# Fitting an antibody to the helical face of a DUF982 protein

A surface that mixes charged and hydrophobic side chains poses an awkward problem: a binder must cover the exposed carbon without stranding the charges it buries. The target here, a DUF982 domain-containing protein from the Rhizobium/Agrobacterium group, offered such a surface, mostly helical, with lysines, histidines and acids set among aliphatic residues. The binder was an antibody Fv, numbered sequentially along each chain. All structures and outcomes came from computation, and none from experiment.

Target sequence: MSVVVTTSASWRAPVLIRIGFGSSEAVRSPSEALDYLVERWPREVGDHHKIALHKCLVATTGAIPVEVAREAFISAAIEAYVLA

Starting design: VH: QVQLVQSGAEVKKPGASVKVSCKASGYTSRYYFIHWVRQAPGQGLEWMGETFTVTGETTYNEKFKGKATMTRDTSTSTAYMELSSLRSEDTAVYYCTILDLLGSFKFYWGQGTLVTVSS VL: DIVMTQTPLSLSVTPGQPASISCRSSQSFEEHLDFILLEWYLQKPGQSPKLLIYKVSNRASGVPDRFSGSGSGTDFTLKISRVEAEDVGVYYCFQGTHNPPTFGQGTKLEIK

Computed backbone of the complex, before any changes:
Amino acid sequence: MSVVVTTSASWRAPVLIRIGFGSSEAVRSPSEALDYLVERWPREVGDHHKIALHKCLVATTGAIPVEVAREAFISAAIEAYVLA
Amino acid sequence: QVQLVQSGAEVKKPGASVKVSCKASGYTSRYYFIHWVRQAPGQGLEWMGETFTVTGETTYNEKFKGKATMTRDTSTSTAYMELSSLRSEDTAVYYCTILDLLGSFKFYWGQGTLVTVSS
Amino acid sequence: DIVMTQTPLSLSVTPGQPASISCRSSQSFEEHLDFILLEWYLQKPGQSPKLLIYKVSNRASGVPDRFSGSGSGTDFTLKISRVEAEDVGVYYCFQGTHNPPTFGQGTKLEIK
Repeated sequence: MSVVVTTSASWRAPVLIRIGFGSSEAVRSPSEALDYLVERWPREVGDHHKIALHKCLVATTGAIPVEVAREAFISAAIEAYVLA
Repeated sequence: QVQLVQSGAEVKKPGASVKVSCKASGYTSRYYFIHWVRQAPGQGLEWMGETFTVTGETTYNEKFKGKATMTRDTSTSTAYMELSSLRSEDTAVYYCTILDLLGSFKFYWGQGTLVTVSS
Repeated sequence: DIVMTQTPLSLSVTPGQPASISCRSSQSFEEHLDFILLEWYLQKPGQSPKLLIYKVSNRASGVPDRFSGSGSGTDFTLKISRVEAEDVGVYYCFQGTHNPPTFGQGTKLEIK
């Protein structure tokens, strides 16, 4: 497998999410979003989950604007009922 | 260029199991979904389930829960589908496909594996 | 589950003439971020399915430009501007946007 050069460029505004009953958590970049989408997302993944994985991953390579990934992440968070 | 190579054709008796492998090569990311699709003789294509290769999490078509078990080995870039308690109606060509999340976001297909179940 | 309905199920075409295959989904696809995992495949007799069109309208590598895809919402179309003998086979539409991914029932194209 090739190693993809990634960036951790931040969003202008974080996305606030809440998983479970804890405090909301700020997600500030596509790479942080990937951590949530892969490791912490509700198990019944939906249509927008795949889109968010794709857009966030591609954004980490610099191929698309990070704000495009932010919109995709918000849609996945709404779908998963985790948007705070 | 993404390539999927599946294990060879199998002939099995009713009640046996079979494990089909699918080795992926030529892609740039470990982020992908492996899907399994079957095509019974003279029939259309039927989605069986998917595995997200990073986590190993699998989602099954309800029709195949209990029949199919899908796993993967990240060290070899190989996915597996095991079919248990084979019956004659399990005779089909089984395809693996991947959705490459980093690349062009399209599906790539293996060559298919014919599983024949006969008495 | 999303039902993908193809019409027609069978098509006989004189070589050199156009062909059109429709695929209708039971639920609309959101055009969010220009992203719809809708694909068209051709399965020639005795072969594996081969990708023709991905993301509604993108031709796969090596696919002749006489093949084109279009559509939005619930209605999607594969067009062949001039059918050739090598185009014989069964055409499937496929959606991967909604879980579970589903295929249309297929359209058999024959040369008249």

Initially, the heavy chain lay against target Val38, Leu53, His54 and Leu57, with salt bridges from heavy Glu50 to target Lys50 and heavy Glu57 to target Arg43. The light chain met target Asp47, His48, Lys50 and Ile51. Each variant was made from, and compared with, the best design so far, the working design.

## 1. The two CDR3 loops

Heavy Leu99Ile with light His98Asn ranked far worse, and no reliable complex emerged. Heavy Leu99 had only grazed target Lys50, while light His98 had rested against target Asp47 and hydrogen-bonded to it. The shorter asparagine may have missed that partner, but the mutations were not separated.

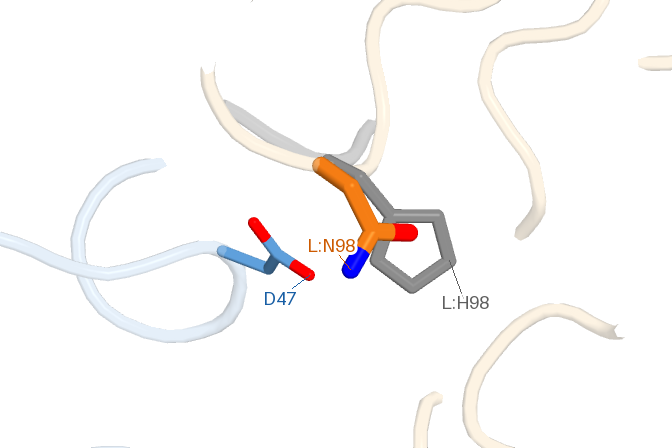
Light His98Asn near target Asp47, overlaid on the earlier pose, with the old side chain gray, the new one orange and the target's residues blue. In every panel, a dashed line is a polar contact in that particular model; only those that persist from model to model count as bonds in the text.

## 2. Heavy 33, 52 and 55, light 31

Predicted binding was stronger with heavy Phe33Tyr, Phe52Leu and Thr55Asn plus light Glu31Leu. Heavy Asn55 replaced a packing contact at target Val38 with a hydrogen bond to its backbone, a natural job for an amide. Heavy Tyr33 kept target Lys50 but lost Leu53, which heavy Leu52 now only brushed. Light Leu31 made a faint new contact with target His48. No single mutation could be credited, and all four entered the working design.

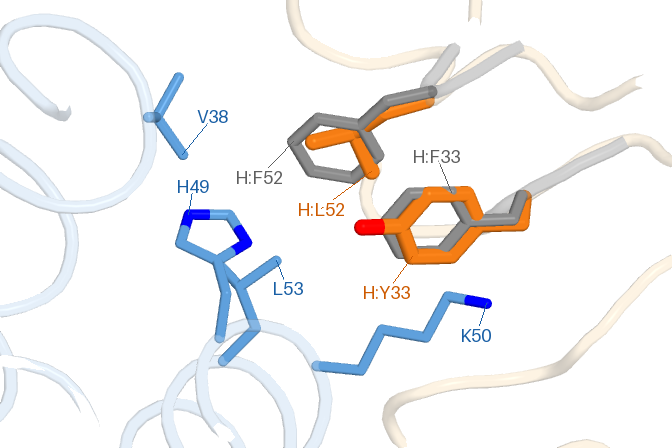
Heavy Phe33Tyr and Phe52Leu with target Val38, His49, Lys50 and Leu53.

## 3. Heavy 52

Heavy Leu52Trp ranked worse. The indole reached target Val38 and Leu53, covering more than leucine had, but the pose shifted. Although heavy Phe105 gained target Ile51 and light Phe35 gained target Lys55, heavy Asn55 lost its hydrogen bond to the target backbone. The ring was probably too bulky to fit without disturbing its neighbours.

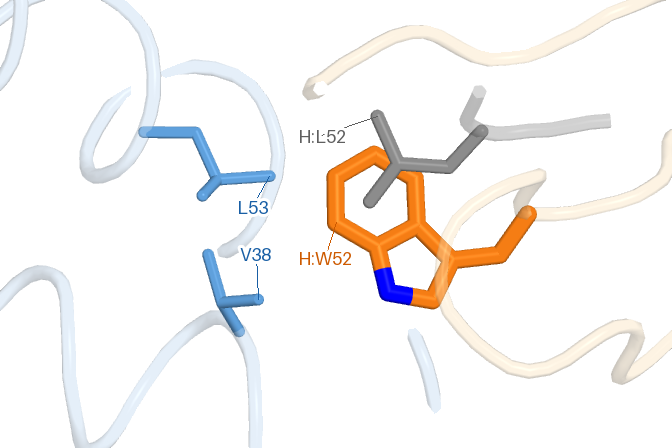
Heavy Leu52Trp beside target Val38 and Leu53.

## 4. Heavy 33 and 101, light 31 and 99

The combination of heavy Tyr33Lys and Leu101Phe with light Leu31Phe and Asn99Met was predicted to bind far worse, with no dependable pose. Lysine replaced a ring lying against target Lys50, inviting repulsion. Methionine could not reproduce the side-chain hydrogen bonding of light Asn99, which had engaged target Asp47 and Lys50. Phenylalanine might also have crowded heavy Leu101's seat on target Leu53 and His54.

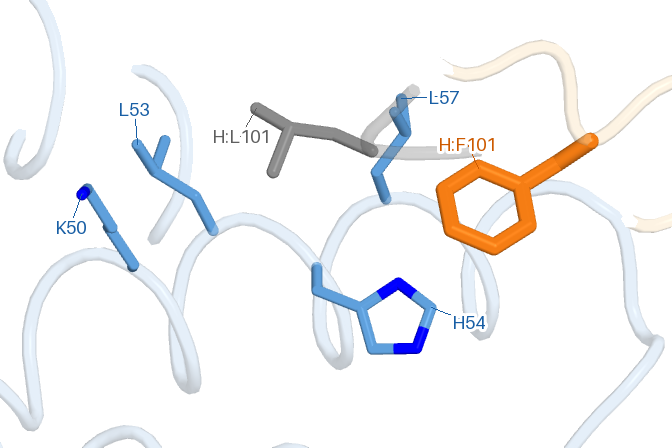
Heavy Leu101Phe, superposed on the earlier pose, with target Lys50, Leu53, His54 and Leu57.

## 5. Heavy 30, 53 and 55, light 31

Heavy Arg30Gly, Thr53Pro and Asn55Thr, together with light Leu31Glu, ranked far lower, and the binder could not be placed with confidence. The last two restored starting residues, removing the amide bonded to target Val38 and the leucine near target His48. Heavy Arg30 and Thr53 had made no steady contact, so any harm from glycine or proline presumably came through loop shape.

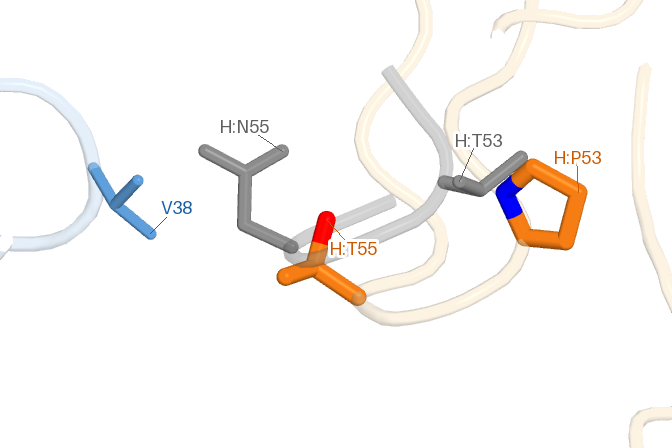
Heavy Asn55Thr and Thr53Pro near target Val38, overlaid on the earlier pose.

## 6. Light 35

Light Phe35Tyr left predicted binding essentially unchanged. The ring stayed on target Ile51 and traded Lys50 for Lys55. The hydroxyl seemed tolerated but unrewarded, and phenylalanine was kept.

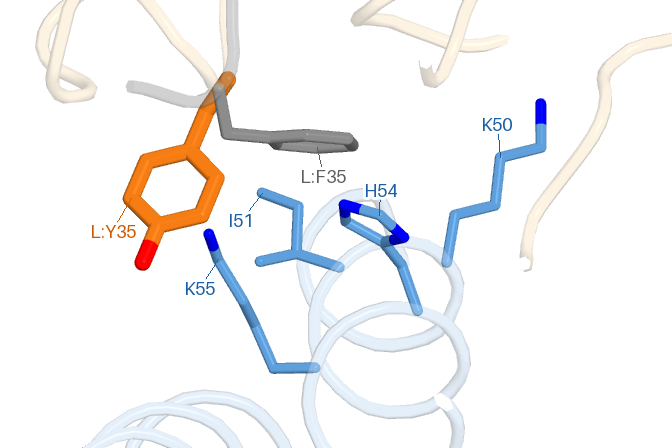
Light Phe35Tyr among target Lys50, Ile51, His54 and Lys55.

## 7. Heavy 33 and 102

With heavy Tyr33Asp and Leu102Gln, predicted binding was far weaker and the pose uncertain. Aspartate might seem a good partner for target Lys50, but it removed a ring that had covered that residue, and heavy Glu50 had supplied an acid there from the outset. Glutamine put a polar group where leucine had met target Leu57 and Val58. Either loss of hydrophobic cover could have been responsible.

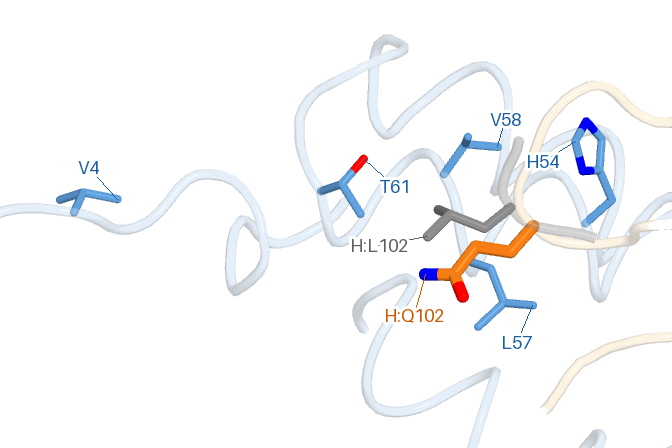
Heavy Leu102Gln with target His54, Leu57, Val58 and Thr61.

## 8. Light 34 and 35

Light Asp34Asn with Phe35Tyr ranked far worse, yielding no trustworthy pose. Since the tyrosine alone had been neutral, suspicion fell on light Asp34Asn. The aspartate had formed a salt bridge with target Lys55, and an amide of almost identical shape lacks the necessary charge.

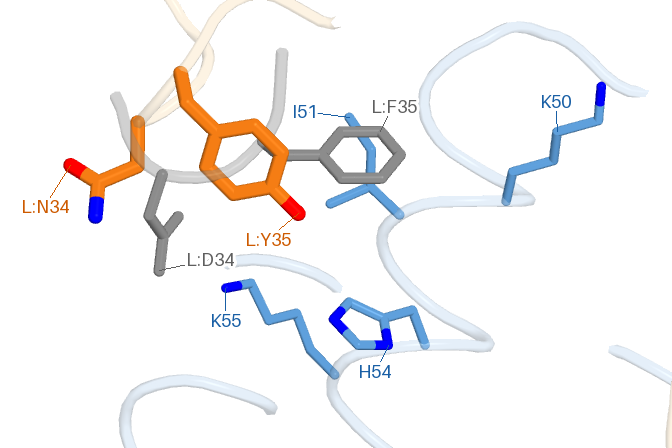
Light Phe35Tyr and Asp34Asn, set on the earlier pose, with target Lys50, Ile51, His54 and Lys55.

## 9. Heavy 27, 55 and 103, light 31

A variant carrying heavy Tyr27Arg, Asn55Asp and Gly103Asp with light Leu31Phe was predicted to bind far more weakly, and its placement was unresolved. Unlike asparagine, aspartate at heavy 55 could not donate a side-chain hydrogen bond to the backbone of target Val38. Heavy 103 gained bulk and charge close to target His54. The other positions had made little or no contact, and the cause remained ambiguous.

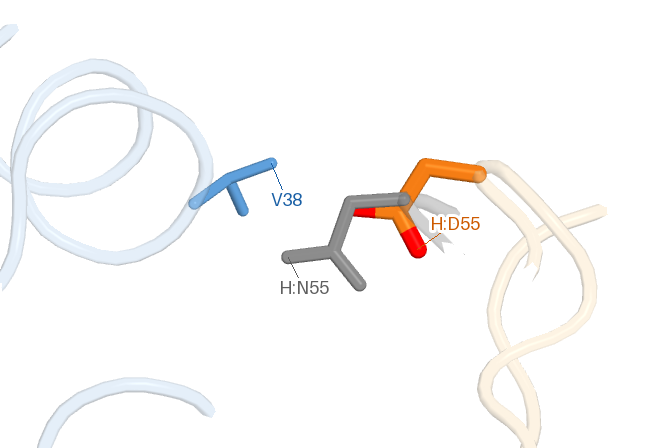
Heavy Asn55Asp near target Val38, superposed on the earlier pose.

## 10. Heavy 57 and light 32

Heavy Glu57Phe and light His32Phe together ranked higher. Heavy Glu57 no longer held its original salt bridge, whereas phenylalanine lay against Arg43 and Val45 in a target loop. Light His32 had skimmed target His48, Ile51, Ala72 and Ser75; phenylalanine settled against all of them and Glu71. Heavy Tyr33 also reached target Leu53. Both rings plausibly buried surface that the polar residues had left loosely covered, and the pair was carried forward.

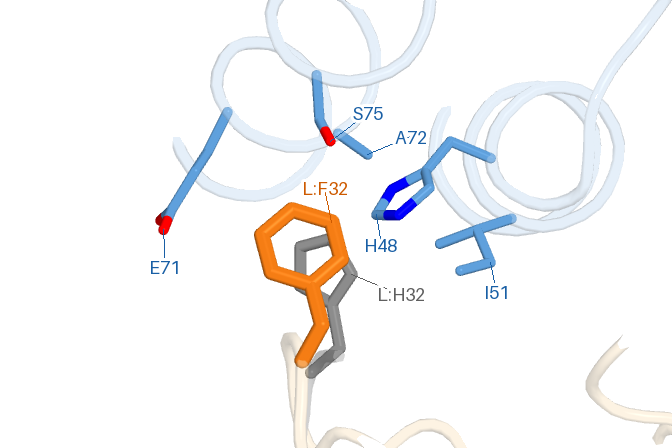
Light His32Phe with target His48, Ile51, Glu71, Ala72 and Ser75.

## 11. Heavy 31, 52 and 102, light 35

Predicted binding became far weaker with heavy Tyr31Phe, Leu52Asn and Leu102Lys plus light Phe35Arg, and no convincing complex formed. Heavy 31 kept a ring where tyrosine had met target Leu34, Val38 and Leu57. The others put polar or charged groups where hydrophobic ones had covered target Leu53, Leu57, Val58 and Ile51. Added positive charge near the target's lysines may have compounded the problem.

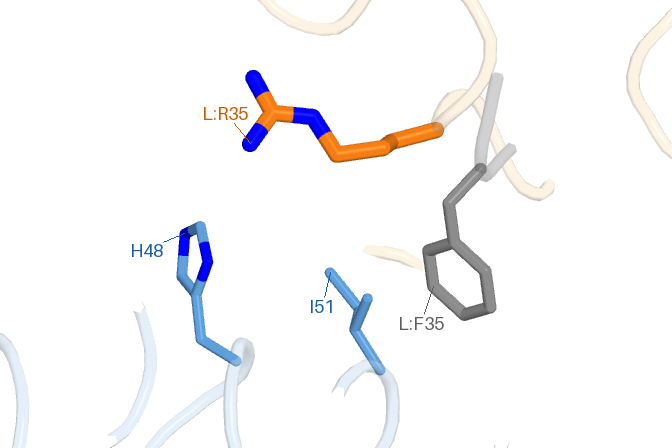
Light Phe35Arg, overlaid on the earlier pose, with target His48 and Ile51.

## 12. Heavy 104

Heavy Ser104Leu was predicted to bind far more tightly. Serine had made no steady contact; leucine lay against target His54, apparently supplying a nonpolar surface suited to the imidazole ring. Heavy Phe57 also extended to target Trp41 and Pro42. The gain came although heavy Phe105 left target His54, heavy Tyr31 left Val38 and heavy Tyr33 left Leu53. This variant became the working design.

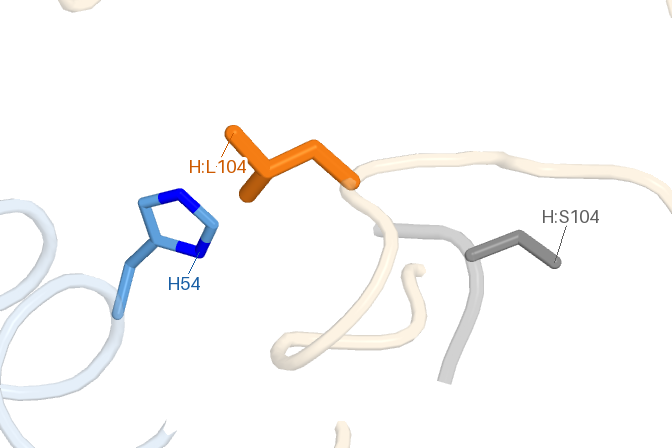
Heavy Ser104Leu at target His54, with the old binder superposed on the new pose.

## 13. Light 33 and 99

Light Leu33Pro with Asn99Thr ranked lower. Light Leu33 had nestled among target Lys55, Val68, Glu71 and Ala72, with a backbone hydrogen bond to Lys55; proline, which constrains the backbone, held none of these. Light Thr99 retained the backbone bond to target Asp47 but lost the side-chain one. Heavy Leu52 also let go of target Leu53, and heavy Phe57 of Trp41 and Pro42.

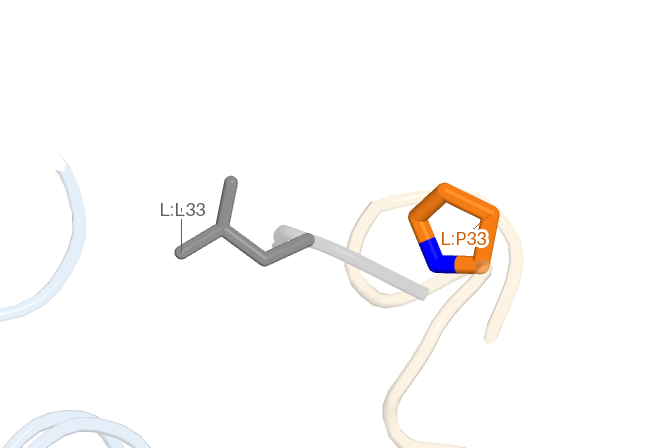
Light Leu33Pro, with the old binder superposed on the new pose and no target residue near enough to draw.

## 14. Heavy 31 and light 35

The pairing of heavy Tyr31Thr and light Phe35Met was predicted to bind worse. Threonine, presumably too short, lost target Leu34 and Leu57. Methionine met target Lys55 instead of Lys50, Ile51 and His54. Contacts elsewhere were reshuffled, with heavy Leu104 gaining target Lys50 and light Phe32 losing His48 and Ser75, but the gains apparently did not make up for the missing rings.

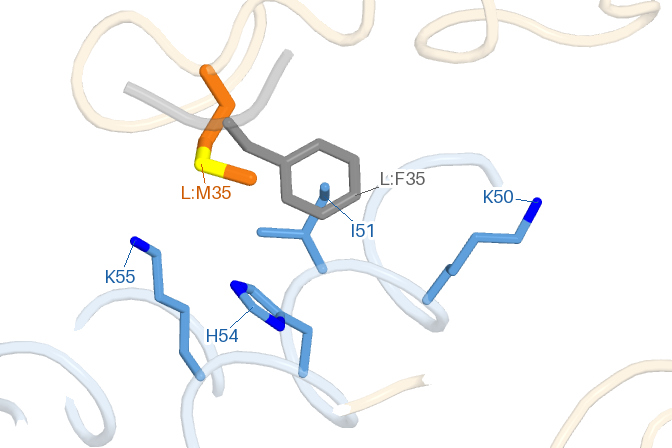
Light Phe35Met among target Lys50, Ile51, His54 and Lys55.

## 15. Heavy 56 and 102, light 32 and 33

Heavy Gly56Ile and Leu102Met with light Phe32Val and Leu33Ser ranked far worse. Heavy Ile56 only grazed target Val38, Glu39 and Arg43, and heavy Met102 kept Leu57 and Val58 while adding Thr61. Both smaller light-chain residues, however, lost all steady contact. Uncovering the patch around target Ile51, Glu71 and Ala72 was the likeliest cause.

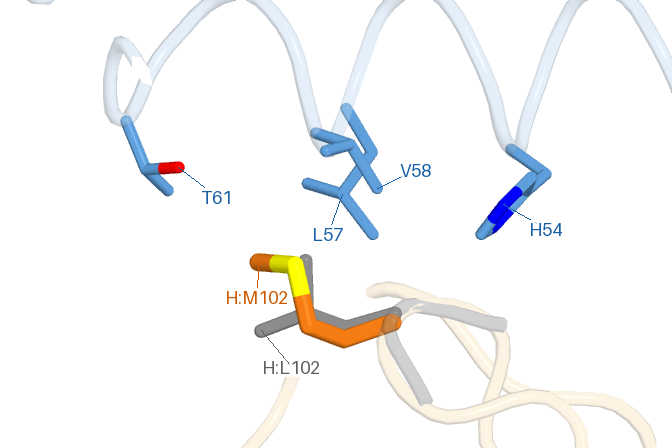
Heavy Leu102Met with target His54, Leu57, Val58 and Thr61.

## 16. Light 32 and 33

Light Phe32Ile with Leu33Phe ranked about level with the working design. Light Ile32 merely brushed target His48, but light Phe33 took over Ile51, Glu71, Ala72 and Ser75 and preserved the backbone bond to Lys55. A ring could seemingly serve this patch from either position. The pair was not adopted.

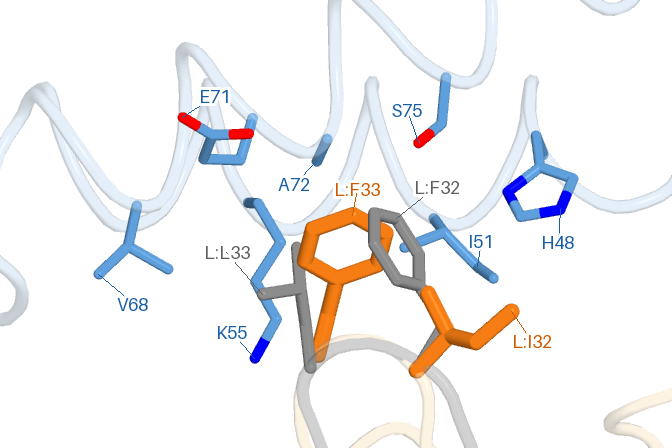
Light Leu33Phe and Phe32Ile with target His48, Ile51, Lys55, Val68, Glu71, Ala72 and Ser75.

## What this target wants

Variant 12 was the best overall, ranking far above the start with a confidently predicted interface. It carried heavy Phe33Tyr, Phe52Leu, Thr55Asn, Glu57Phe and Ser104Leu, and light Glu31Leu and His32Phe.

Final design: VH: QVQLVQSGAEVKKPGASVKVSCKASGYTSRYYYIHWVRQAPGQGLEWMGETLTVNGFTTYNEKFKGKATMTRDTSTSTAYMELSSLRSEDTAVYYCTILDLLGLFKFYWGQGTLVTVSS VL: DIVMTQTPLSLSVTPGQPASISCRSSQSFELFLDFILLEWYLQKPGQSPKLLIYKVSNRASGVPDRFSGSGSGTDFTLKISRVEAEDVGVYYCFQGTHNPPTFGQGTKLEIK

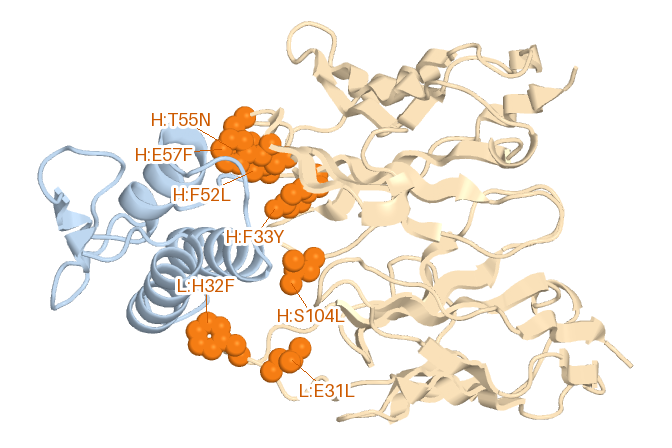
The final complex, with the target pale blue, the binder pale orange and side chains that differ from the start as orange spheres.

The predictions favored broad hydrophobic cover. Leucines at heavy 101, 102 and 104 spanned target Leu53, His54, Leu57 and Val58, with heavy 104 giving the clearest single gain. Aromatic rings suited heavy 31 at target Leu34 and Leu57, heavy 33 at Lys50, heavy 57 on the Trp41–Val45 loop, light 35 at Ile51, and light 32 or 33 around Glu71 and Ala72.

They also favored keeping specific polar partners: acids at heavy 50 and light 34 for target Lys50 and Lys55, heavy Asn55 for the Val38 backbone, and light His98 and Asn99 for Asp47. Changes to avoid were tryptophan at heavy 52, neutralizing light Asp34, proline at light 33, shrinking light 32 and 33 together, and polar or charged replacements in the hydrophobic contacts, though most of these were tested only in combination.